Engineer: The target is a bacterial 3'-5' exonuclease, with this sequence: MRYLLVDLEATCWEERGYSASKMEIIEIGAVMLATAPGPIEAEFDSFVRPLENPILSEFCTRLTGIRQEDVDSAAPFPAAFDRFIAWAGAEPYTICSWGQYDLKQFEVEFKRHGMQRPRSFGGHINVKRAYCESKGIKLCGMKRALEIAGLPLEGSHHRGIDDARNIARLAVLILPEIEARISNTESS

The starting binder is a nanobody, numbered sequentially rather than by an antibody scheme: QVQLVESGGGLVQSGDSLRLSCTASGRDVSDFIMGWYRQAPGKRRELVADINEDGNTHYADSVKGRFTISRDNTKDTVYLQMNSLKPEDTAVYYCNAFDYEDREHYWGKGTQVTVSS

Modelled complex:
Amino acid sequence: MRYLLVDLEATCWEERGYSASKMEIIEIGAVMLATAPGPIEAEFDSFVRPLENPILSEFCTRLTGIRQEDVDSAAPFPAAFDRFIAWAGAEPYTICSWGQYDLKQFEVEFKRHGMQRPRSFGGHINVKRAYCESKGIKLCGMKRALEIAGLPLEGSHHRGIDDARNIARLAVLILPEIEARISNTESS
Amino acid sequence: QVQLVESGGGLVQSGDSLRLSCTASGRDVSDFIMGWYRQAPGKRRELVADINEDGNTHYADSVKGRFTISRDNTKDTVYLQMNSLKPEDTAVYYCNAFDYEDREHYWGKGTQVTVSS
Repeated sequence: MRYLLVDLEATCWEERGYSASKMEIIEIGAVMLATAPGPIEAEFDSFVRPLENPILSEFCTRLTGIRQEDVDSAAPFPAAFDRFIAWAGAEPYTICSWGQYDLKQFEVEFKRHGMQRPRSFGGHINVKRAYCESKGIKLCGMKRALEIAGLPLEGSHHRGIDDARNIARLAVLILPEIEARISNTESS
Repeated sequence: QVQLVESGGGLVQSGDSLRLSCTASGRDVSDFIMGWYRQAPGKRRELVADINEDGNTHYADSVKGRFTISRDNTKDTVYLQMNSLKPEDTAVYYCNAFDYEDREHYWGKGTQVTVSS
């Protein structure tokens, strides 16, 4: 089983009155695991140009470190997503993320752009929930989970590719257990 | 599933100090961006200060140099130290927790701060 670990960054604002439907993806970060607990086989990182709100807020830039010039030079979501899917390939994979947001935000973008969910988007594992339940800890963020596990946070927090790498470090600790449960329920 | 409870509000005189506290429960909020907002009568809610998971802070211009935000993750608590209070600081002060991973906001019910001249 291949596992695609995804982390998205999106437009955001200091004022909290915005719904998720206003947010737009500005970075797709992903890593592919060929097996659990295999090493990272491949990585993807692409900035995405937001169309409805193309000027990044100061808050968004401060939080993510993504600059206006990074998104201005990037392709909009349809083109960036096509490159992402081409990179991931047609072979089956399970999408993994720290929480449910990343999958929901893809669906928001599909609706915004009149796009269909690709068939390669198979099952989904909420690694935040799976990890915290497996370790018997309170539901927590990725950085806190790393601290509890005694692992350093590597790279820049809130950058999609760095977060995807860090999520993978946590996921490999629990994915063999998840695979074992699936194999047991499917054994003949 | 995150509950925020503010305390420390009250009536004070111009020039006084006051310390607000906000305690979170339900989840480990160490990775959240914690903040204080305020709303005066007839005005929009505005950011006062926030503090991210690394302890980096940001302040509204109207409070820079007078207010200090801090957090203690061992107590799931964020603080706002308010010095040199002015009548224009009079407002209901709200605690906010922003879970960027899930793009969810949680709000406290607010605590009143009244600064008389």

How does it sit?

Analyst: All structures and binding changes here are computed, not measured. The binder's CDR1 lies along target residues 139 to 144, while CDR2 reaches the target's R62, K143, H157 and H158. In CDR3, Y100 packs against the target's C12, L63 and H158 and hydrogen-bonds to its E9, and three acidic residues pair with its K128. This design is the baseline until a step improves on it.

Engineer: If R27->I/Y100->Q were built, would it beat the baseline?

Analyst: Probably not; it is predicted to fall far short, with no reliable pose. Isoleucine removes a positive charge near the target's K128, while glutamine gives up the ring lying against its C12 and L63. Losing that ring is the likelier cost.

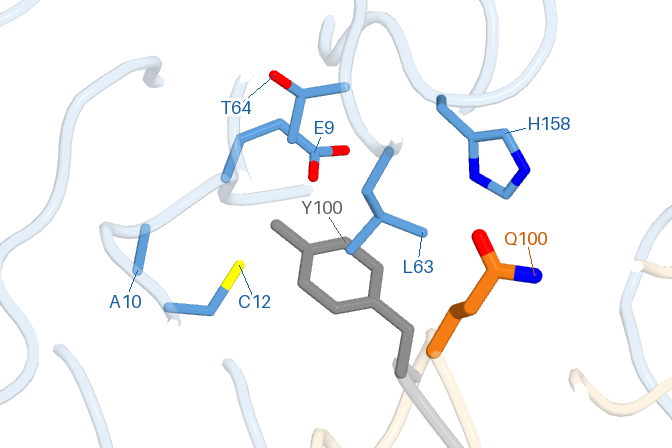
Y100->Q near the target's E9, C12 and L63, with the old side chain gray, the new one orange and target residues blue. Throughout, dashed lines are the polar contacts of just the one model drawn; the discussion ignores those that don't recur across predictions.

Engineer: Characterise the effect of H58->K/F98->L.

Analyst: Favourable: predicted binding improves. Histidine rested on the target's R62; lysine forms a salt bridge with its E14, despite R62's positive charge nearby. Leucine keeps phenylalanine's contact with target F59 but leaves R16. The new charge pair may help, though neither swap is tested alone. This becomes the baseline.

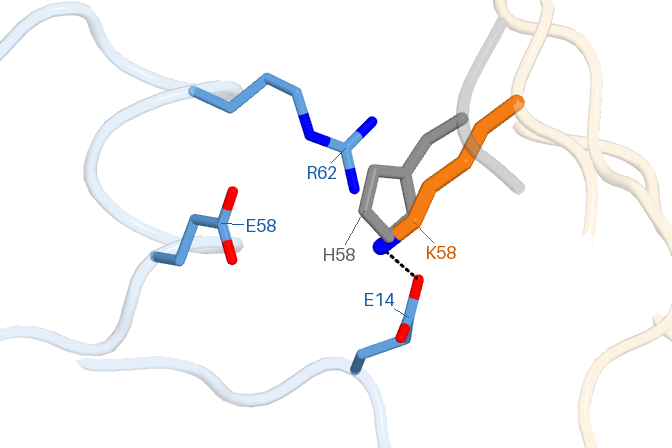
H58->K beside the target's E14 and R62.

Engineer: Does it bind better with N52->I/E53->D?

Analyst: Yes, better in the prediction. Binder position 52 had no stable contact, and isoleucine now grazes the target's R62 and L63. The shorter aspartate keeps the hydrogen bonds to target H157 and H158 and adds a salt bridge with K143, although binder D54 loses its own. Both swaps carry forward.

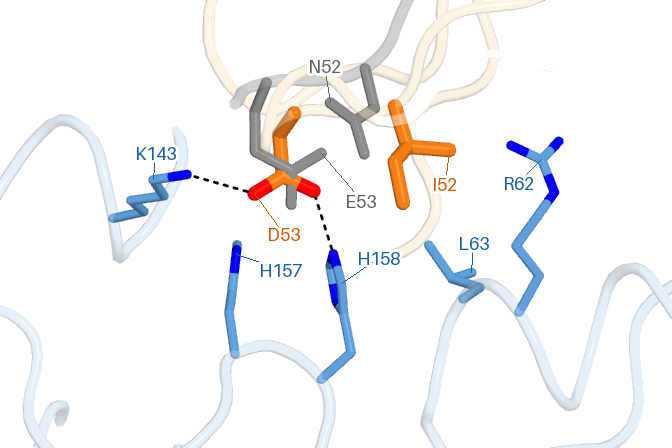
N52->I/E53->D with the target's R62, L63, K143, H157 and H158.

Engineer: Your verdict on D53->Y/N96->M/Y100->T/E101->L: help, hindrance or neither?

Analyst: A large predicted hindrance, with no trustworthy pose. The old side chains made salt bridges to the target's K143 and K128 and hydrogen bonds to its R16 and E9. Stripping so many polar partners, along with the Y100 ring, plausibly leaves too little to position the binder.

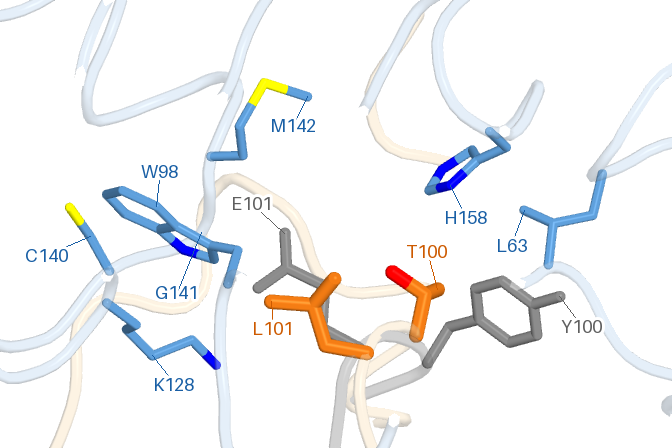
Y100->T/E101->L laid onto the earlier pose, near the target's L63, W98 and K128.

Engineer: Is S30->N/Y100->R favourable or unfavourable?

Analyst: Strongly unfavourable, as modelled. Serine touched the target's R144; asparagine only skims its E147. Arginine gains a salt bridge with target E9 and still meets L63, but loses C12. A charge pair apparently cannot replace the ring's fit, though the CDR1 change may also contribute.

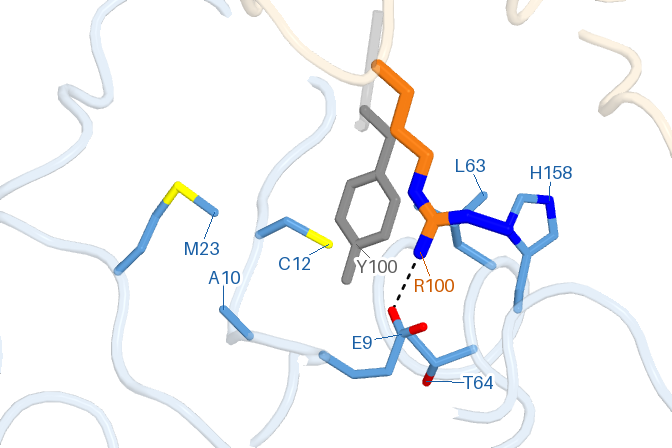
Y100->R among the target's E9, C12, L63 and H158.

Engineer: Does D50->E/D53->N/D102->N/R103->T weaken or strengthen the association?

Analyst: It is predicted to weaken it greatly, and the pose shifts. E50 keeps the bridge to the target's R62 but sits near its acidic E14. The asparagines forfeit bridges to target K143 and K128, and threonine trades packing on target M23 and Y101 for a hydrogen bond to the Y18 backbone. The blame cannot be divided.

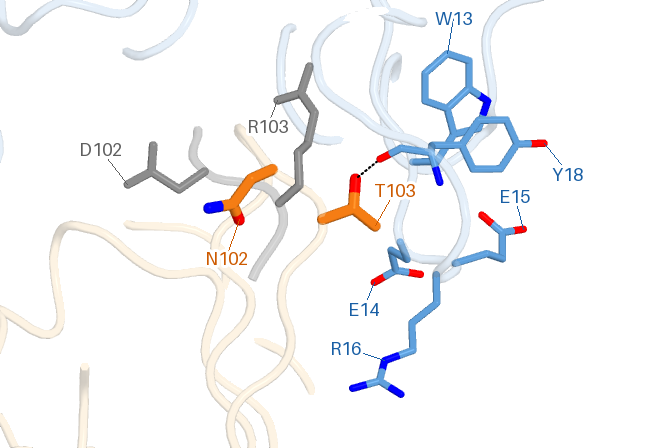
D102->N/R103->T near the target's R16 and Y18, with the old binder laid onto the new pose.

Engineer: Would I33->Q/I52->Y/N56->Y/H105->Q outdo the baseline?

Analyst: Probably not; expect much weaker binding. Q33 loses the target's L63, and Q105 its Y18. Y52 reaches target F59 and hydrogen-bonds to R62, while Y56 gives up asparagine's bond there. Two new rings may crowd that helix, since the binder's D50 also loses its bridge to R62.

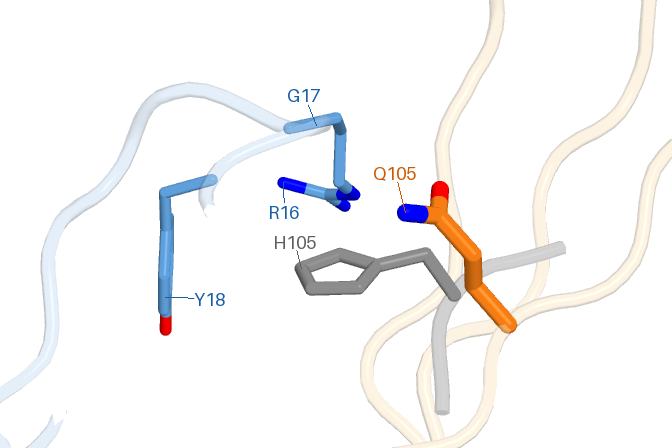
H105->Q beside the target's R16 and Y18.

Engineer: What is the effect of D54->E/R103->D?

Analyst: Unfavourable: predicted binding suffers badly. Binder position 54 goes from marginal contact to none. Arginine lay against the target's M23 and Y101 and bonded to its L8 backbone; aspartate only brushes target R16, Y18 and S19. The pose moves, perhaps because a short acid replaces none of that packing.

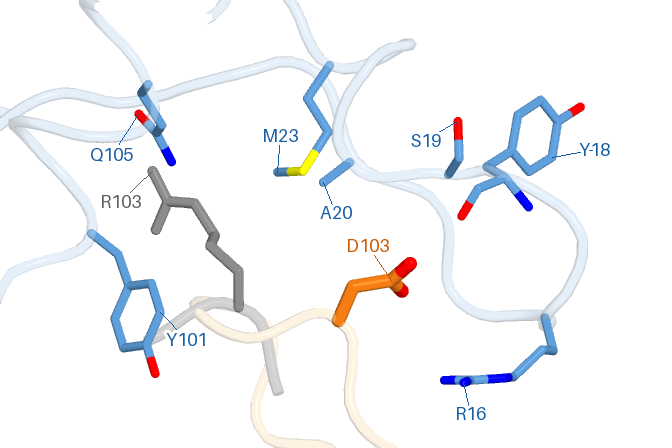
R103->D near the target's Y18, S19, M23 and Y101.

Engineer: Is binding better with D31->V/N56->L?

Analyst: No, it is computed to be far worse. Aspartate accepted hydrogen bonds from the target backbone at M142, K143 and R144; valine cannot, and simply rests on C140. Leucine likewise loses asparagine's bond to target R62. The pose shifts, suggesting that these polar contacts help hold it.

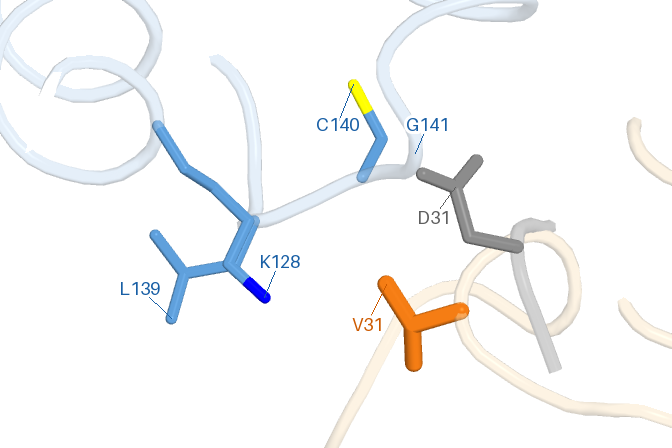
D31->V near the target's C140 and G141, with the old binder laid onto the new pose.

Engineer: Is D28->F/I33->V/D102->A/R103->P a help or a hindrance?

Analyst: A help, by prediction, in a shifted pose. F28 exchanges a salt bridge with the target's R144 for packing across its K138, C140 and R144. V33 keeps target F59 but loses L63. A102 drops the bridge to target K128 and touches Y101, while P103 leaves M23 for the target's Y18, S19 and A20. Nonpolar contact seems to repay the lost charges, and all four enter the baseline.

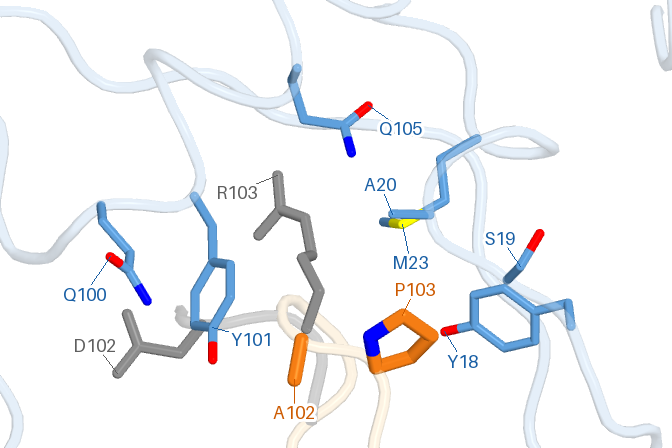
D102->A/R103->P with the target's Y18, S19, A20 and Y101.

Engineer: State whether F28->D/D31->S/D53->E/P103->R is favourable.

Analyst: Unfavourable in the model, and the pose shifts again. D28 regains the bridge to the target's R144, and R103 returns to its M23 and Y101, but the packing on target K138 and residues 18 to 20 goes. S31 loses the bond to the target's G141 backbone, while E53 keeps H157. The restored charges do not appear to compensate.

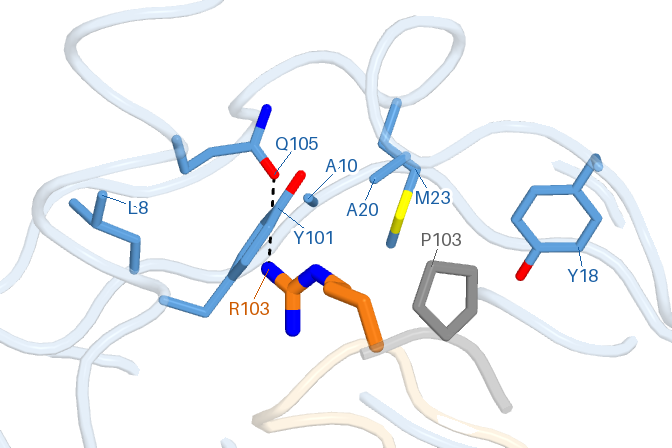
P103->R among the target's Y18, A20, M23 and Y101.

Engineer: Does L98->F/A102->D strengthen or weaken things?

Analyst: It weakens predicted binding. Aspartate recovers the salt bridge with the target's K128. Phenylalanine keeps target F59 and exchanges E14 for C12 and L63, while the binder's Y100 loses C12. The two rings may compete for space, which would also fit leucine's earlier showing.

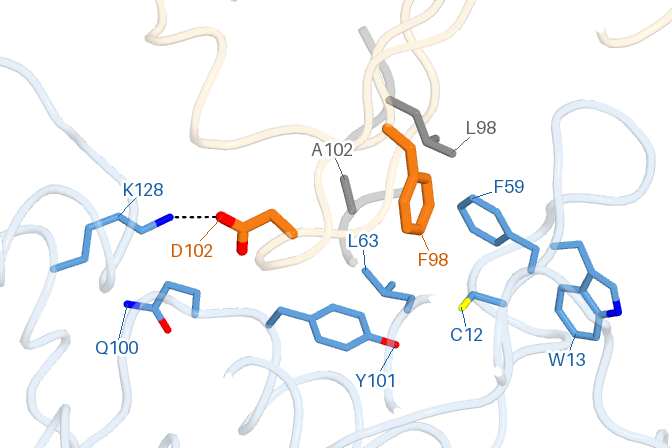
L98->F/A102->D near the target's C12, F59, L63 and K128.

Engineer: Would a D50->E/L98->P/Y100->W/E101->D variant beat the baseline?

Analyst: Probably not; it is predicted to be far weaker, and no pose is dependable. The old residues contacted the target's R62, F59, C12 and Y101. Proline could distort CDR3 and tryptophan could overfill tyrosine's place, but both are conjecture.

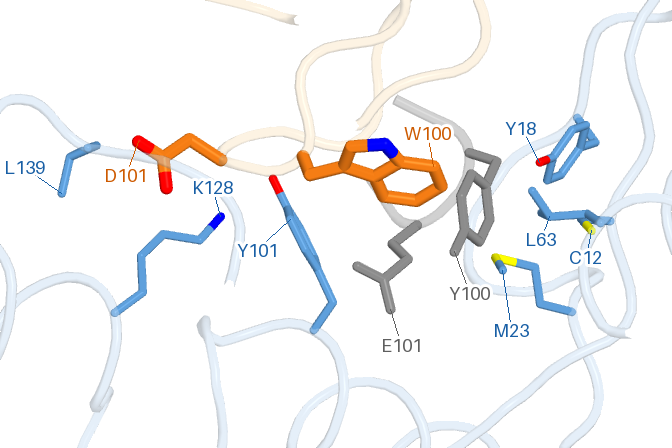
Y100->W/E101->D laid onto the earlier pose, near the target's C12, L63 and Y101.

Engineer: How would you characterise D31->W/D50->K/I52->W/A102->N?

Analyst: Very unfavourable for predicted binding, without a credible pose. Tryptophans replace smaller residues against the target's G141 and L63, lysine puts a positive charge where aspartate paired with its R62, and asparagine replaces the alanine touching its Y101. Crowding and repulsion are both plausible.

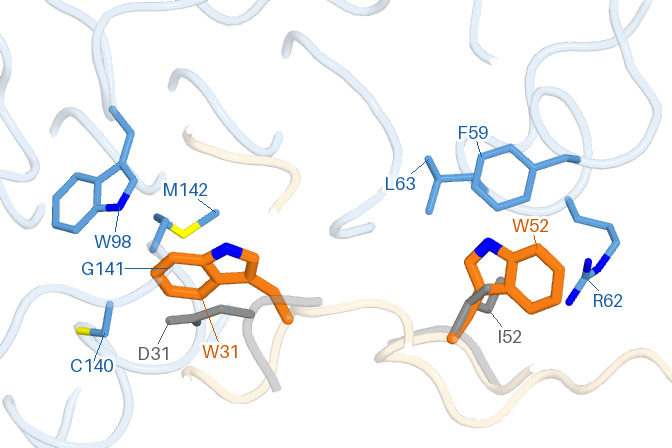
D31->W/I52->W laid onto the earlier pose, near the target's R62, L63, C140 and G141.

Engineer: Does F28->N/S30->R make it bind better?

Analyst: No, worse as modelled. Asparagine hydrogen-bonds to the target's K138 but gives up the ring's broad contact. Serine hardly touched the target; arginine bridges to its E147 but also lies against the positive R144. The polar gains seem too small to cover the lost packing.

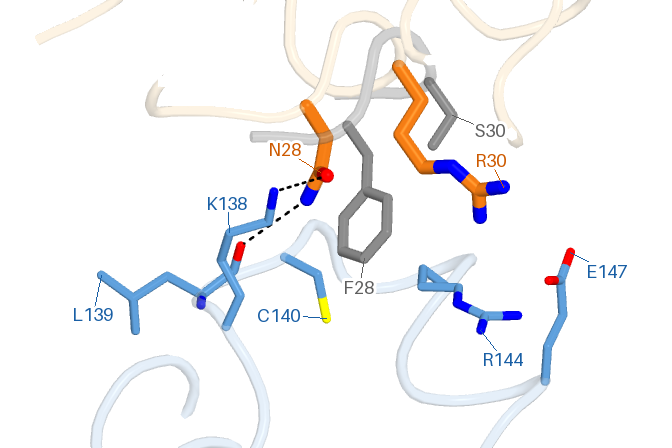
F28->N/S30->R with the target's K138, C140, R144 and E147.

Engineer: And I52->T/Y100->R: help, hindrance or neither?

Analyst: A major hindrance, computationally. Threonine loosens isoleucine's packing on the target's R62 and L63. Arginine again pairs with target E9, but loses C12, F59 and the bond to Y18. Both arginine variants fare badly with different companion swaps, which points toward binder position 100.

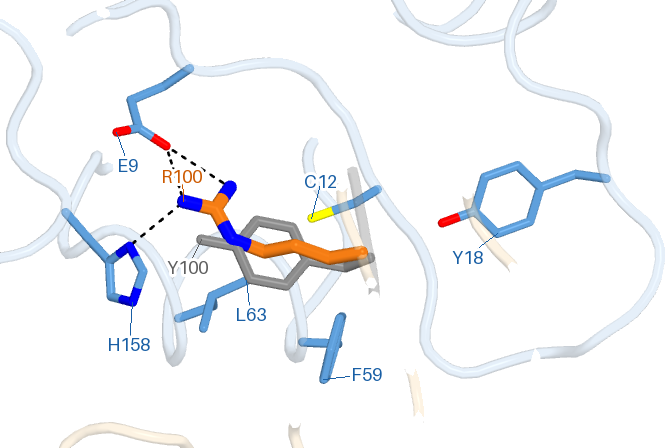
Y100->R near the target's E9, C12, F59 and L63.

Engineer: Is F28->L/K58->Y/Y100->L/P103->A favourable or not?

Analyst: Heavily unfavourable, the prediction says. Of their target partners, L28 retains only C140, A103 only Y18, and L100 only F59 and L63. Y58 scarcely reaches the target's R62, where lysine packed. Being nonpolar is apparently not enough when side chains cover less surface.

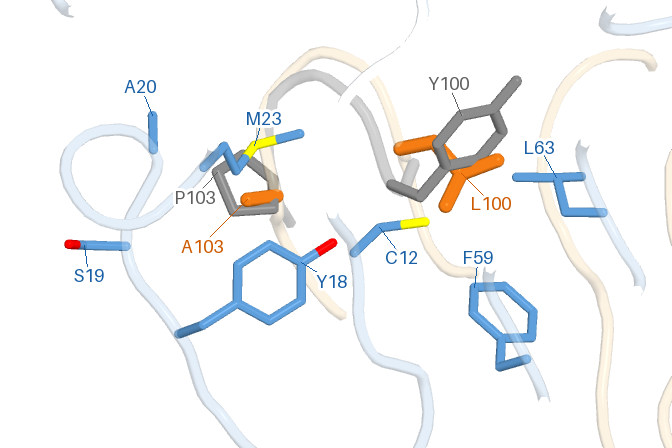
Y100->L/P103->A with the target's C12, Y18, F59 and L63.

Engineer: Does F28->Y/D54->N weaken or strengthen the association?

Analyst: Neither; predicted binding is about the same, so the baseline stays. Tyrosine covers the target's K138, C140 and R144 just as phenylalanine does. Binder position 54 loses only a glancing contact with target H158.

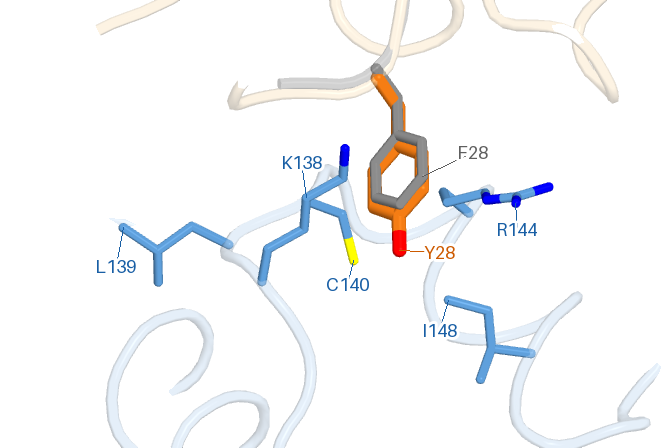
F28->Y against the target's K138, C140 and R144.

Engineer: Which design is best overall?

Analyst: The one carrying D28->F/I33->V/N52->I/E53->D/H58->K/F98->L/D102->A/R103->P. It has a confident modelled interface and is predicted to bind far better than the start: QVQLVESGGGLVQSGDSLRLSCTASGRFVSDFVMGWYRQAPGKRRELVADIIDDGNTKYADSVKGRFTISRDNTKDTVYLQMNSLKPEDTAVYYCNALDYEAPEHYWGKGTQVTVSS

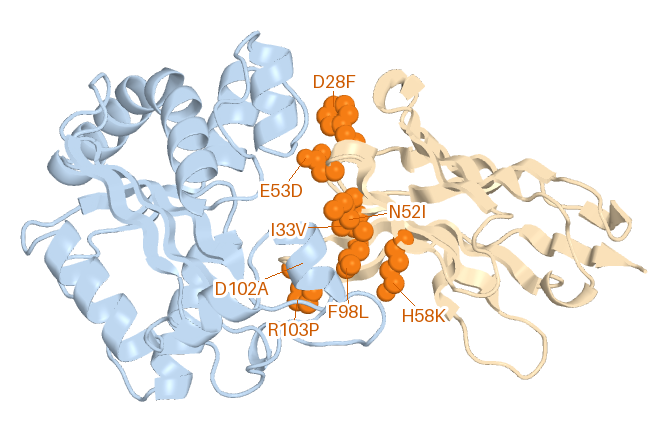
The final complex, with the target pale blue, the binder pale orange and side chains that differ from the start as orange spheres.

Engineer: So what does this target want from a binder?

Analyst: The predictions favor close packing backed by a few polar anchors, though grouped swaps make individual credit uncertain. In CDR3, keep Y100 against the target's C12, F59 and L63: every variant replacing it falls far behind. Around it, they favor leucine at 98, alanine at 102 against target Y101, and proline at 103 against target residues 18 to 20.

In CDR1, they favor phenylalanine or tyrosine at 28 across the target's K138, C140 and R144, aspartate at 31 to bond with its backbone, and valine at 33 on its F59. In CDR2, D50, I52, N56 and K58 surround the target's R62, while D53 bonds to its H157.

Avoid new bulky rings at binder positions 31, 52 and 56, and avoid trading well-fitted packing for a salt bridge, because several variants gain one and still lose predicted binding.